Biochemist: What is the starting design, and how does it sit? The target is an isochorismatase-like domain-containing protein from Bacillota.

Target sequence: MKTILLVVDVQQALVDEGPAHKDEFLLNLNLLISTAHDYGVEVIYVRHDGGEGDVLAMDTEGWQLHSSLVPRVDEKIVDKRYSSAFRKTDLREYLDGKGVKRIILCGMQTEYCIDTTCKVAFEYGYDVIIPSGGTTTYTNPLLSGEKLVVYYERLIWNEPLATVKPMEEVLELLKSKK

Starting antibody Fv: VH: EVQLQQSGPELVQPGASVKISCKTSGYSITSNAVHWVKQSHGKSLEWIGGINQSLNKISYKQSFKDKATLTVDKSSSTAYMELNSLTSEDSAVYYCATGFSAYWGQGTLVTVSA VL: DILLTQSPAILSVSPGERVSFSCRASQSVYRQLHWFQQRINGSPRLLIEYANDSMSGIPSRFSGSGSGTDFTLTINSVESEDIADYYCQQYYTDVYTFGSGTKLEIK

Structure prediction before any mutation:
């Protein structure tokens, strides 16, 4: 089953604000990315444009992919202005033109762009895998960022929208290209 | 439908410069790197370099670092390669490619003759 | 730069025969290898990405295999439309390289 790794909104300003489990999250992402590179799974990066005056305003330092990410020159960047990585972008046409059937989805924020992208990908008929520990977000007045991640993984995403898998299992899936 | 349309053939004198264009339609010029490839008559493909404007990254093969300059104009959806100080060894067909090499232009013939 | 050695330079086969193209890298490129077809007077056409992932619309008779340093493109039953040059390309590093190519001829 042809699979890609989709890395959503891991941008300098967002990471610098200190999301839940930041260091572990970045280690997990870089492990996913390096494994994908080594075993021949395409990595696609999504970058949110927050508009003028926002911390994610296009062409600012805060808008750039986080410096710990090392994208290759030829890797696709999807610039978006909406929560879904699909809305008003060429992502769907690109994936369908390559015959992609499965998306490994990671990045931030758990309850915003990740959730929206997951639901849209499901509606479009993609198989979605979310590695546990592959998303993060901030604490809000109702829930800690840590609890938000667990809530979405266990109660919102895992079947039928997506399959939430332990990080180790996702890494083995990347290595087998199955 | 994705198409990459390259500028037409060039006949130039040694020492001159040439700028080849690669216009995209049906695809965002900034979504992927644009790669440039040289093919001399009867010879293999040779990678020149790639530019990813979205990542602010440019990479060149070492032998082309002083020969080629890659740019992208987002407003016109066009990538450019400028070749300077041309010699007969630069006579070749030059291709652009994007979409992780899924989409290729038709090629631009550059002939350098005295 | 990573050297890709393609062998042989020319393959001559009869229609319907199975043919294999070899590409050897000077160091491991893992699975970061493309295979291209270039027909006479045509632009390169991407057949296989990541060593063994066929692009949409590529005939099923084409397949890729290998990882690390040794890679193979196979056509299970050659057809006359397969007359072309075939190239491998690595993109493991930021400095890409092509192999020298193998010409497929039909007897």
């Amino acid at each position: 089953m042809k699979t890609i790794l989709l890395v959503v909104d891991v941008q300098q300003a967002l990471v610098d604000e200190g999301p839940a489990h930041k260091d572990e999250f970045l280690l997990n992402l870089n492990l996913l990315i390096s494994t994908a590179h080594d075993y021949g799974v395409e990595v696609i990066y999504v970058r949110h444009d927050g508009g003028e005056g926002d911390v994610l305003a296009m062409d600012t330092e805060g808008w750039q992919l986080h410096s710990s990410l090392v994208p290759r020159v030829d890797e696709k960047i999807v610039d978006k202005r909406y929560s879904s990585a699909f809305r008003k972008t060429d992502l769907r046409e690109y994936l369908d033109g390559k015959g992609v059937k499965r998306i490994i989805l990671c990045g931030m924020q758990t309850e915003y762009c990740i959730d929206t992208t997951c639901k849209v990908a499901f509606e479009y008929g993609y198989d979605v895998i979310i590695p546990s520990g592959g998303t993060t977000t901030y604490t809000n007045p109702l829930l800690s960022g840590e609890k938000l991640v667990v809530y979405y993984e266990r109660l919102i995403w895992n079947e039928p929208l997506a399959t939430v898998k332990p990080m180790e299992e996702v890494l083995e899936l990347l290595k087998s290209k199955k | 439908e994705v198409q990459l349309q390259q500028s037409g053939p060039e006949l130039v004198q040694p020492g001159a410069s040439v700028k080849i264009s690669c216009k995209t339609s049906g695809y965002s010029i900034t979504s992927n790197a644009v790669h440039w490839v040289k093919q001399s008559h009867g010879k293999s493909l040779e990678w020149i370099g790639g530019i990813n404007q979205s990542l602010n990254k440019i990479s060149y093969k070492q032998s082309f670092k002083d020969k080629a300059t890659l740019t992208v104009d987002k407003s016109s959806s066009t990538a450019y390669m400028e070749l300077n100080s041309l010699t007969s060894e630069d006579s070749a067909v030059y291709y652009c490619a994007t979409g992780f090499s899924a989409y290729w232009g038709q090629g631009t013939l550059v002939t350098v003759s005295a | 730069d990573i050297l890709l050695t393609q062998s042989p330079a020319i393959l001559s086969v009869s229609p319907g025969e199975r043919v294999s193209f070899s590409c050897r890298a000077s160091q491991s490129v893992y699975r970061q290898l493309h295979w291209f077809q270039q027909r006479i007077n045509g632009s390169p056409r991407l057949l296989i990405e990541y060593a063994n992932d066929s692009m949409s619309g590529i005939p099923s008779r084409f397949s890729g295999s290998g990882s690390g340093t040794d890679f193979t493109l196979t056509i299970n039953s050659v057809e006359s439309e397969d007359i072309a040059d075939y190239y491998c390309q690595q993109y493991y590093t930021d400095v890409y390289t092509f192999g020298s190519g193998t010409k497929l001829e039909i007897k």

Structural biologist: Every structure and outcome here is computed, not measured. Numbering runs sequentially along each chain, and residues without a VH or VL label are the target's.

VH covers the stretch from Pro71 to Ile77 and reaches Asp90 and Tyr94. VL lies against His37 to Glu42, meets Lys2, Lys98 and Lys177, and uses its CDR-L3 to touch Arg72 to Asp74.

Biochemist: What does VH Asn52Arg do in the first trial?

Structural biologist: The asparagine, in CDR-H2, rests against Val73 and hydrogen-bonds to the backbone of Val73 and Glu75. With arginine, the design underperforms badly in silico. No reliable placement emerges, so I can only infer that the long, charged side chain fits poorly where a short amide meets the target's backbone.

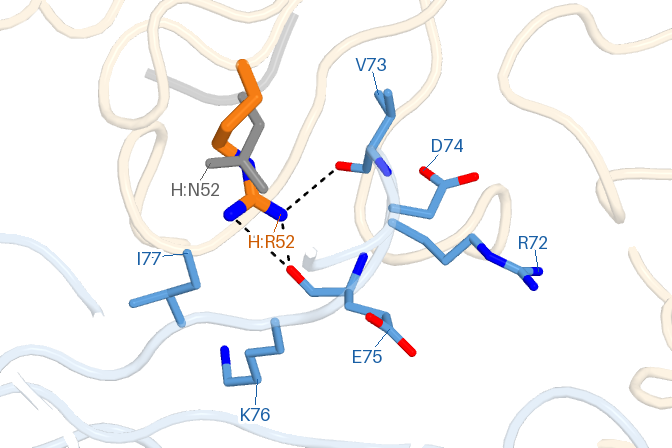
VH Asn52Arg near the target's Arg72 to Ile77, with the old side chain gray, the new one orange and target residues blue. Dashes in these pictures mark polar contacts in a single prediction; some don't hold up in repeat predictions, and the text doesn't count them.

Biochemist: And VL Tyr30Asn?

Structural biologist: This CDR-L1 tyrosine leans on Asp38. The mutant is predicted to bind better and becomes the parent sequence. The asparagine only grazes Asp38, while VL Asp53 gains contact with Lys2 and VL Ser56 with Gly97. Removing the ring may let VL settle more comfortably.

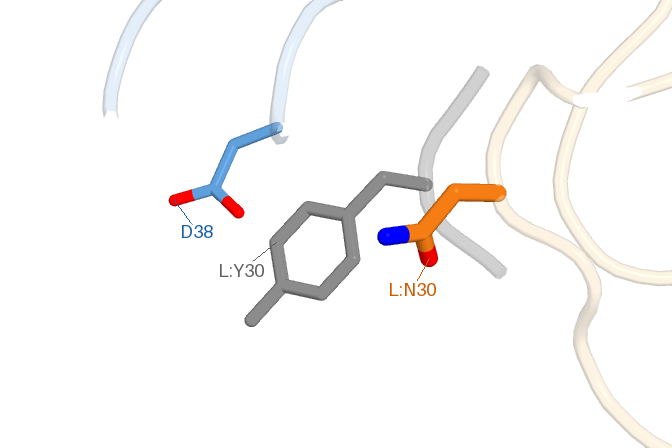
VL Tyr30Asn beside the target's Asp38.

Biochemist: What about VL Arg31Met with VL Tyr92Glu?

Structural biologist: The arginine lies against Lys177, positive beside positive, and the tyrosine's backbone hydrogen-bonds to Arg72. Computed binding goes up, and both mutations are kept. The methionine nestles against Tyr39, Gly40 and Lys178, while the glutamate retains the backbone bond and adds a salt bridge to Arg72. Relieving repulsion and pairing charges could each help, but this trial cannot separate them.

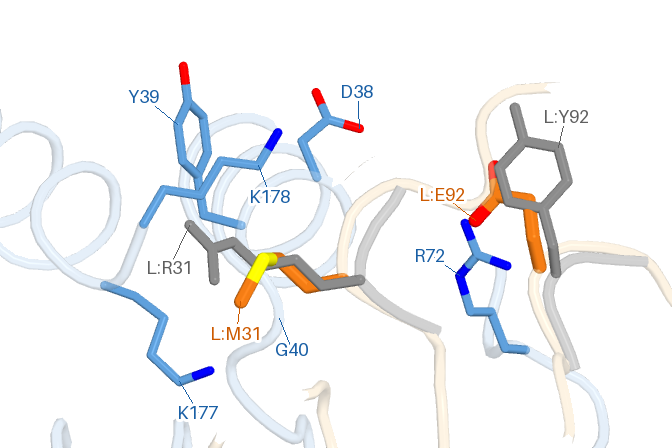
VL Arg31Met and VL Tyr92Glu with the target's Tyr39, Gly40, Arg72, Lys177 and Lys178.

Biochemist: How does VL Tyr96His fare?

Structural biologist: In the current parent sequence, this CDR-L3 tyrosine just brushes Asp74. The calculation favors histidine, which is carried forward. It sits against Asp74 and hydrogen-bonds to it, and VH Asn52 regains its grip on Val73 and Glu75. The smaller polar ring probably fits more easily beside the carboxylate.

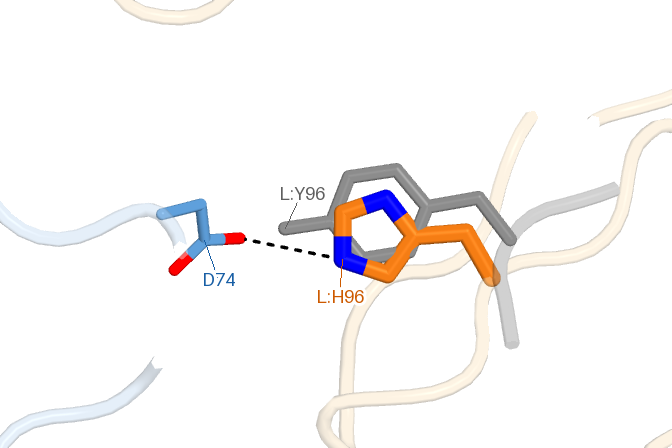
VL Tyr96His beside the target's Asp74.

Biochemist: Suppose we combine VH Asn32Asp, VL Asp53Gly and VL Ser56Ala.

Structural biologist: The asparagine lightly touches Lys76 and Tyr94, the aspartate contacts Lys2 and forms a salt bridge with Lys177, and the serine hydrogen-bonds to the Gly97 backbone. The modelled interaction gets much weaker. VH Asp32 meets Lys76 and VL Ala56 meets Lys98, but the Lys177 bridge and Gly97 bond disappear, as does the bond from VH Ser31 to Asp90. Losing the bridge is a plausible cause, though no mutation is isolated.

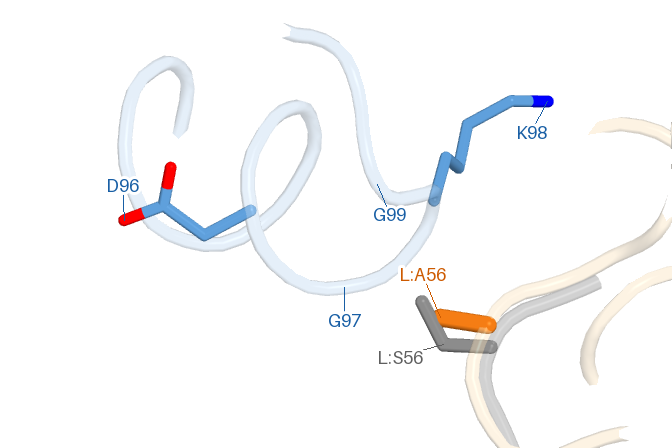
VL Ser56Ala near the target's Asp96 to Gly99.

Biochemist: What happens with VH Asn32Tyr and VH Ala33Ile?

Structural biologist: Both CDR-H1 residues make only glancing contacts, the asparagine with Lys76 and Tyr94, the alanine with Val73 and Asp74. The pair is strongly disfavored by the calculation. Yet the tyrosine hydrogen-bonds to Lys76 and Asp90, and the isoleucine presses against Val73 and Asp74. Meanwhile VH Ser31 loses its Asp90 bond, and VH Asn52 loses contacts with Val73 and Glu75. The added bulk may gain local contacts by displacing its neighbors.

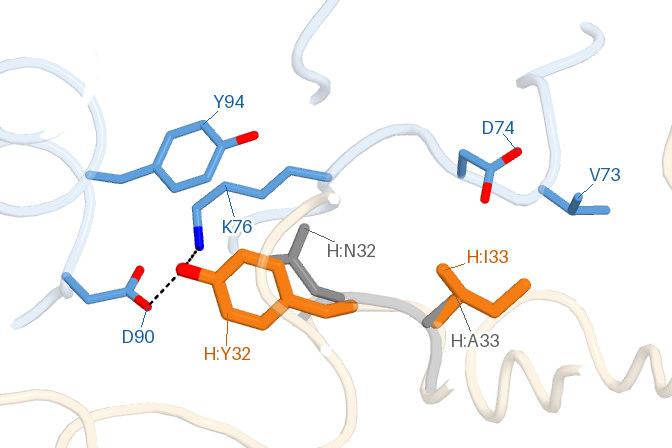
VH Asn32Tyr and VH Ala33Ile with the target's Val73, Asp74, Lys76, Asp90 and Tyr94.

Biochemist: And VH Gly99Thr together with VL Asp94Tyr?

Structural biologist: The glycine, in CDR-H3, has no consistent target contact. The aspartate lies against Val73 and hydrogen-bonds to its backbone. This design is predicted to bind far worse, and the complex has no trustworthy arrangement. A ring might crowd Val73, or threonine might distort CDR-H3, but there are no contacts to settle it.

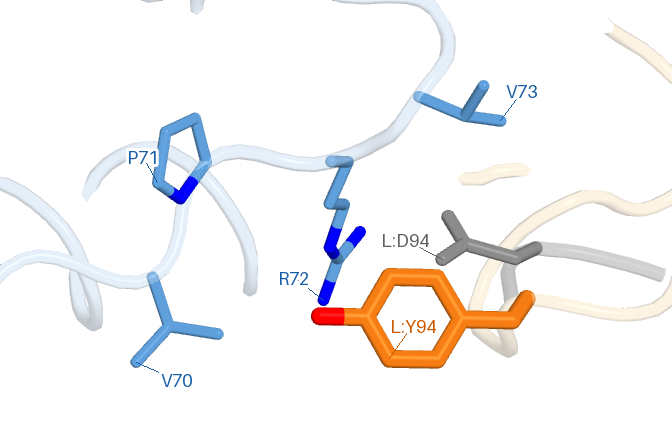
VL Asp94Tyr near the target's Val70 to Val73.

Biochemist: Take VH Ala33Ile again, now with VH Asn52Tyr and VL Met31Pro.

Structural biologist: The alanine skims Val73 and Asp74, the asparagine holds the Val73 and Glu75 backbone, and the methionine rests on Tyr39 and Gly40. Computed binding drops sharply. The isoleucine makes little contact, the proline touches Asp38 to Gly40, and the tyrosine bonds to the backbone of Glu75 and Ile77, abandoning Val73. VH Ser54 also loses Arg47 and Ile77. As with arginine, a large residue at VH 52 may upset CDR-H2, although the other mutations could contribute.

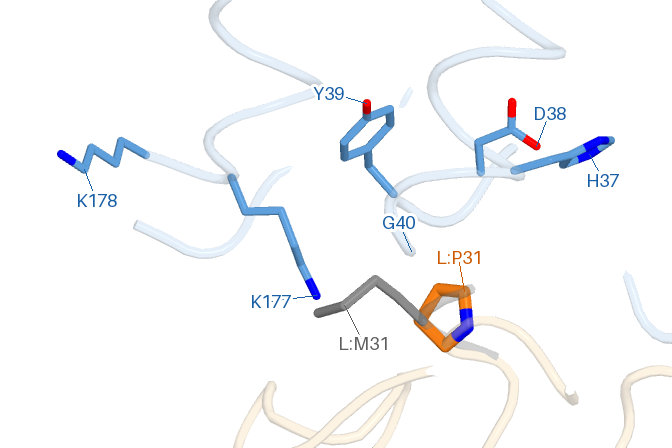
VL Met31Pro near the target's His37 to Gly40, Lys177 and Lys178.

Biochemist: What of VH Ser54Asp, VL Ser54Lys and VL Glu92Ser?

Structural biologist: The VH serine touches Ile77 and bonds to Arg47 through its backbone, the VL serine grazes Lys2, and the glutamate pairs with Arg72. The combination underperforms in silico by a wide margin. The aspartate keeps the serine's contacts but sits near Asp79, the lysine brushes Lys2 and Lys98, and the Arg72 salt bridge is gone. All three changes look electrostatically unhelpful, and any could be responsible.

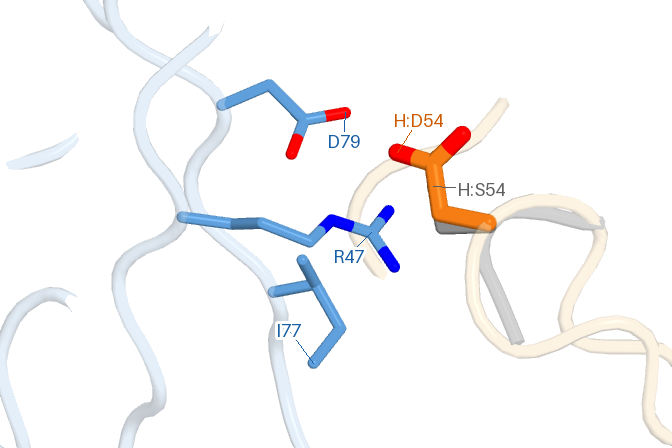
VH Ser54Asp with the target's Arg47, Ile77 and Asp79.

Biochemist: How about VL Ser54Leu alone?

Structural biologist: That serine has only its faint contact with Lys2. Computed binding is essentially unchanged, so the parent sequence stays. Leucine is equally peripheral, and probably finds nothing to bury itself against.

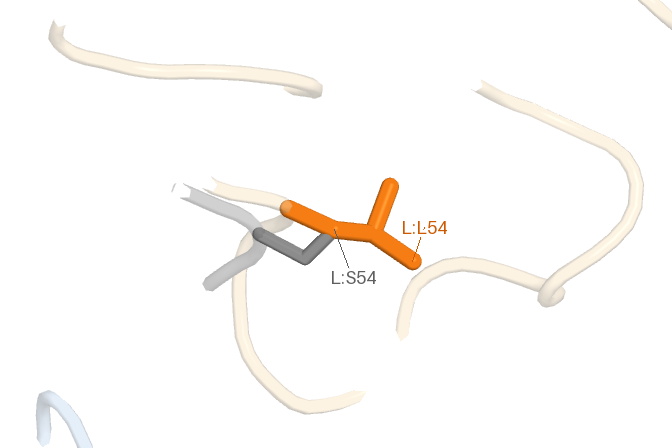
VL Ser54Leu, with no target residue close enough to be drawn.

Biochemist: And VL Ser56Gln?

Structural biologist: The serine hydrogen-bonds to the Gly97 backbone. The calculation shows no real preference, and the mutation is not kept. Glutamine gives up that bond and skims Asp96 to Gly99, while the VL Ser54 backbone picks up Lys2. The Gly97 bond therefore seems dispensable.

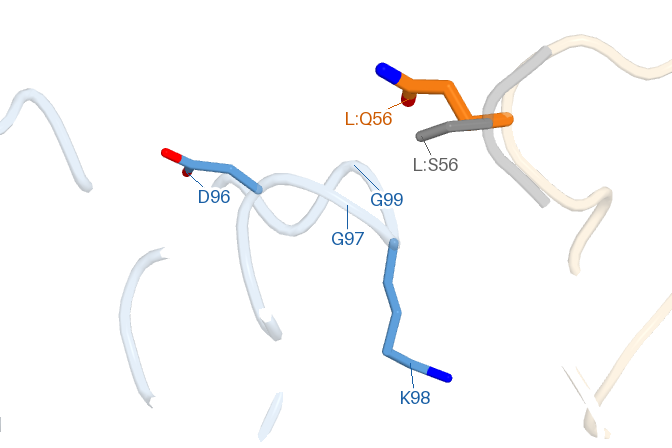
VL Ser56Gln near the target's Asp96 to Gly99.

Biochemist: What comes of VH Ser28Thr, VH Phe100Tyr and VL Asn30Arg?

Structural biologist: The serine has no stable contact, the phenylalanine lies against Asp74, and the asparagine now hydrogen-bonds to Asp38. The modelled interaction gets weaker. The threonine's backbone bonds to Asp90, the tyrosine reaches Glu42 as well as Asp74, and the arginine forms a salt bridge with Asp38. However, that arginine also approaches Arg72, which loses both its links to VL Glu92. One charge pair may come at the expense of another, though the mutations are not tested separately.

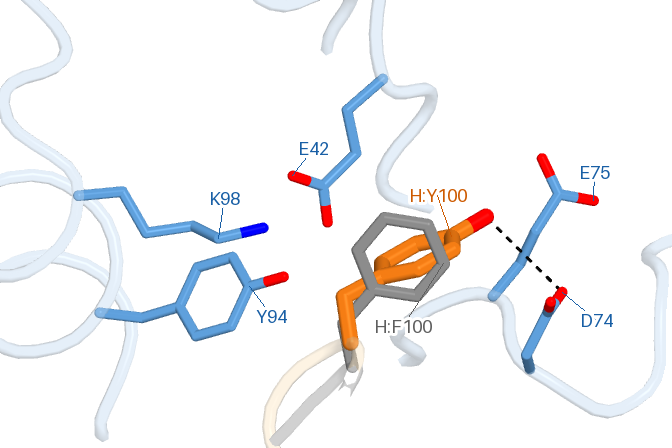
VH Phe100Tyr with the target's Glu42, Asp74, Tyr94 and Lys98.

Biochemist: What does VH Phe100Leu do by itself?

Structural biologist: The ring's partner is Asp74. The mutant is predicted to bind about as well, leaving the parent sequence in place. Leucine keeps that contact, and CDR-H1 gains bonds to Asp90 while VL Asn30 loses its bond to Asp38. An aromatic ring appears unnecessary here.

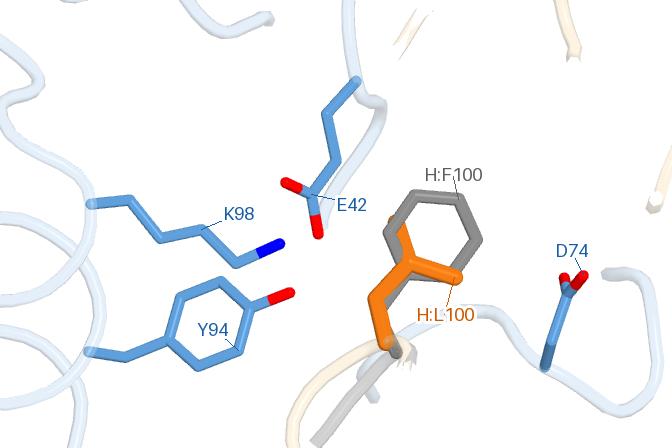
VH Phe100Leu with the target's Glu42, Asp74, Tyr94 and Lys98.

Biochemist: And VL Glu49Asp?

Structural biologist: This framework glutamate forms salt bridges with Lys2 and Lys98, close to the like-charged Glu42. Computed binding holds level, and the glutamate stays. Aspartate preserves both bridges and the proximity to Glu42, while VH gains some contacts and loses others. Either acid's length seems to serve.

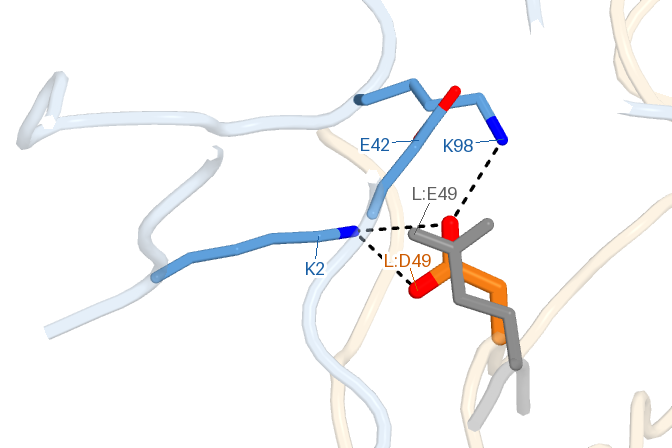
VL Glu49Asp with the target's Lys2, Glu42 and Lys98.

Biochemist: What about VH Ser54Gly, VH Phe100Gly and VL Tyr91Val?

Structural biologist: The serine contacts Arg47 and Ile77, the phenylalanine rests on Asp74, and the tyrosine brushes Arg72 and Asp74. This design outperforms the parent sequence in silico and replaces it. VH Gly54 keeps the backbone bond to Arg47, while VH Gly100 and VL Val91 make only slight contacts. VH Ser28 and VH Asn32 gain bonds to Asp90, but VL His96 loses its bond to Asp74. Less bulk may let the Fv seat better. Still, the Asp90 bonds also appear with VH Phe100Leu without benefit, so contacts do not fully explain the gain.

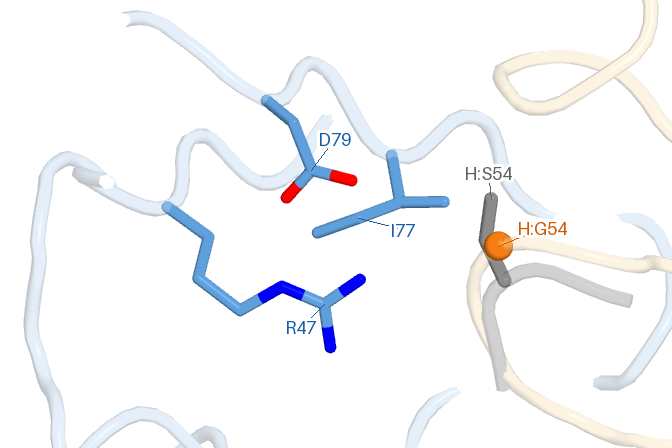
VH Ser54Gly with the target's Arg47, Ile77 and Asp79.

Biochemist: How does VH His35Lys turn out?

Structural biologist: The histidine sits against Asp74 and hydrogen-bonds to it. The modelled interaction stays about as strong, and the mutation is not adopted. Despite its opposite charge, lysine forms no lasting contact with Asp74 or any other target residue. The VL Glu92 backbone regains Arg72, which might compensate.

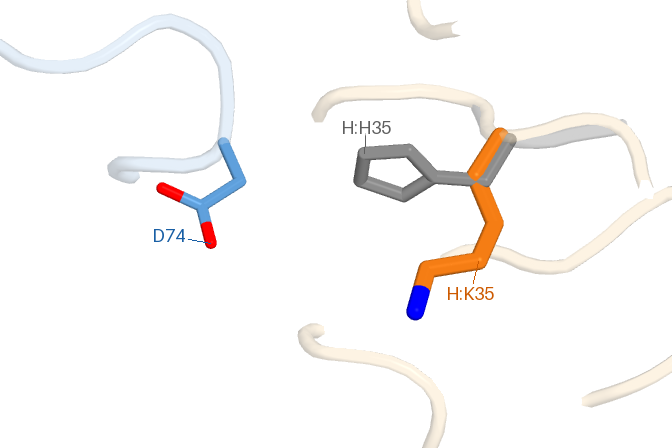
VH His35Lys near the target's Asp74.

Biochemist: Which design is best overall?

Structural biologist: The one carrying VH Ser54Gly and VH Phe100Gly, plus Tyr30Asn, Arg31Met, Tyr91Val, Tyr92Glu and Tyr96His in VL. It is predicted to bind far better than the start, and its interface is modelled with confidence.

Final sequence: VH: EVQLQQSGPELVQPGASVKISCKTSGYSITSNAVHWVKQSHGKSLEWIGGINQGLNKISYKQSFKDKATLTVDKSSSTAYMELNSLTSEDSAVYYCATGGSAYWGQGTLVTVSA VL: DILLTQSPAILSVSPGERVSFSCRASQSVNMQLHWFQQRINGSPRLLIEYANDSMSGIPSRFSGSGSGTDFTLTINSVESEDIADYYCQQVETDVHTFGSGTKLEIK

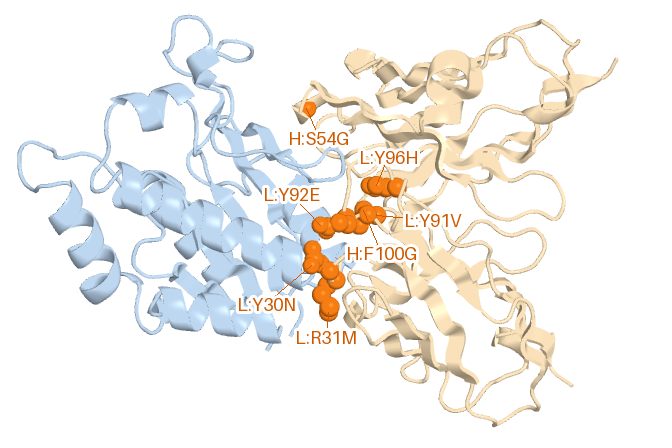
The final complex, with the target pale blue, the binder pale orange and side chains that differ from the start as orange spheres.

Biochemist: So what does this target want from a binder?

Structural biologist: The predictions favor compact polar residues along Val73 to Ile77. VH Asn52 and VL Asp94 hold the target's backbone, and histidines at VH 35 and VL 96 flank Asp74, though the VH one is replaceable. VH Ser31 and VH Asn32 bond to Lys76 and Asp90, while VH Tyr27 and VH Leu55 cover Tyr94 and Ile77, respectively.

The favored designs meet the target's positive charges with acids: VL 49 for Lys2 and Lys98, VL 53 for Lys177, and VL 92 for Arg72. Near Asp38 and Tyr39, they carry a small amide at VL 30 and an uncharged methionine at VL 31. Smaller side chains at VH 54, VH 100 and VL 91 are favored as a group, and VL 54 and VL 56 tolerate some change.

The clearest thing to avoid is arginine at VH 52. On evidence from combined mutations, the predictions also discourage bulk at VH 32, VH 33, VH 52, VH 99 and VL 94, removing the paired acids, and placing like charges near Arg72, Asp79 or the lysines.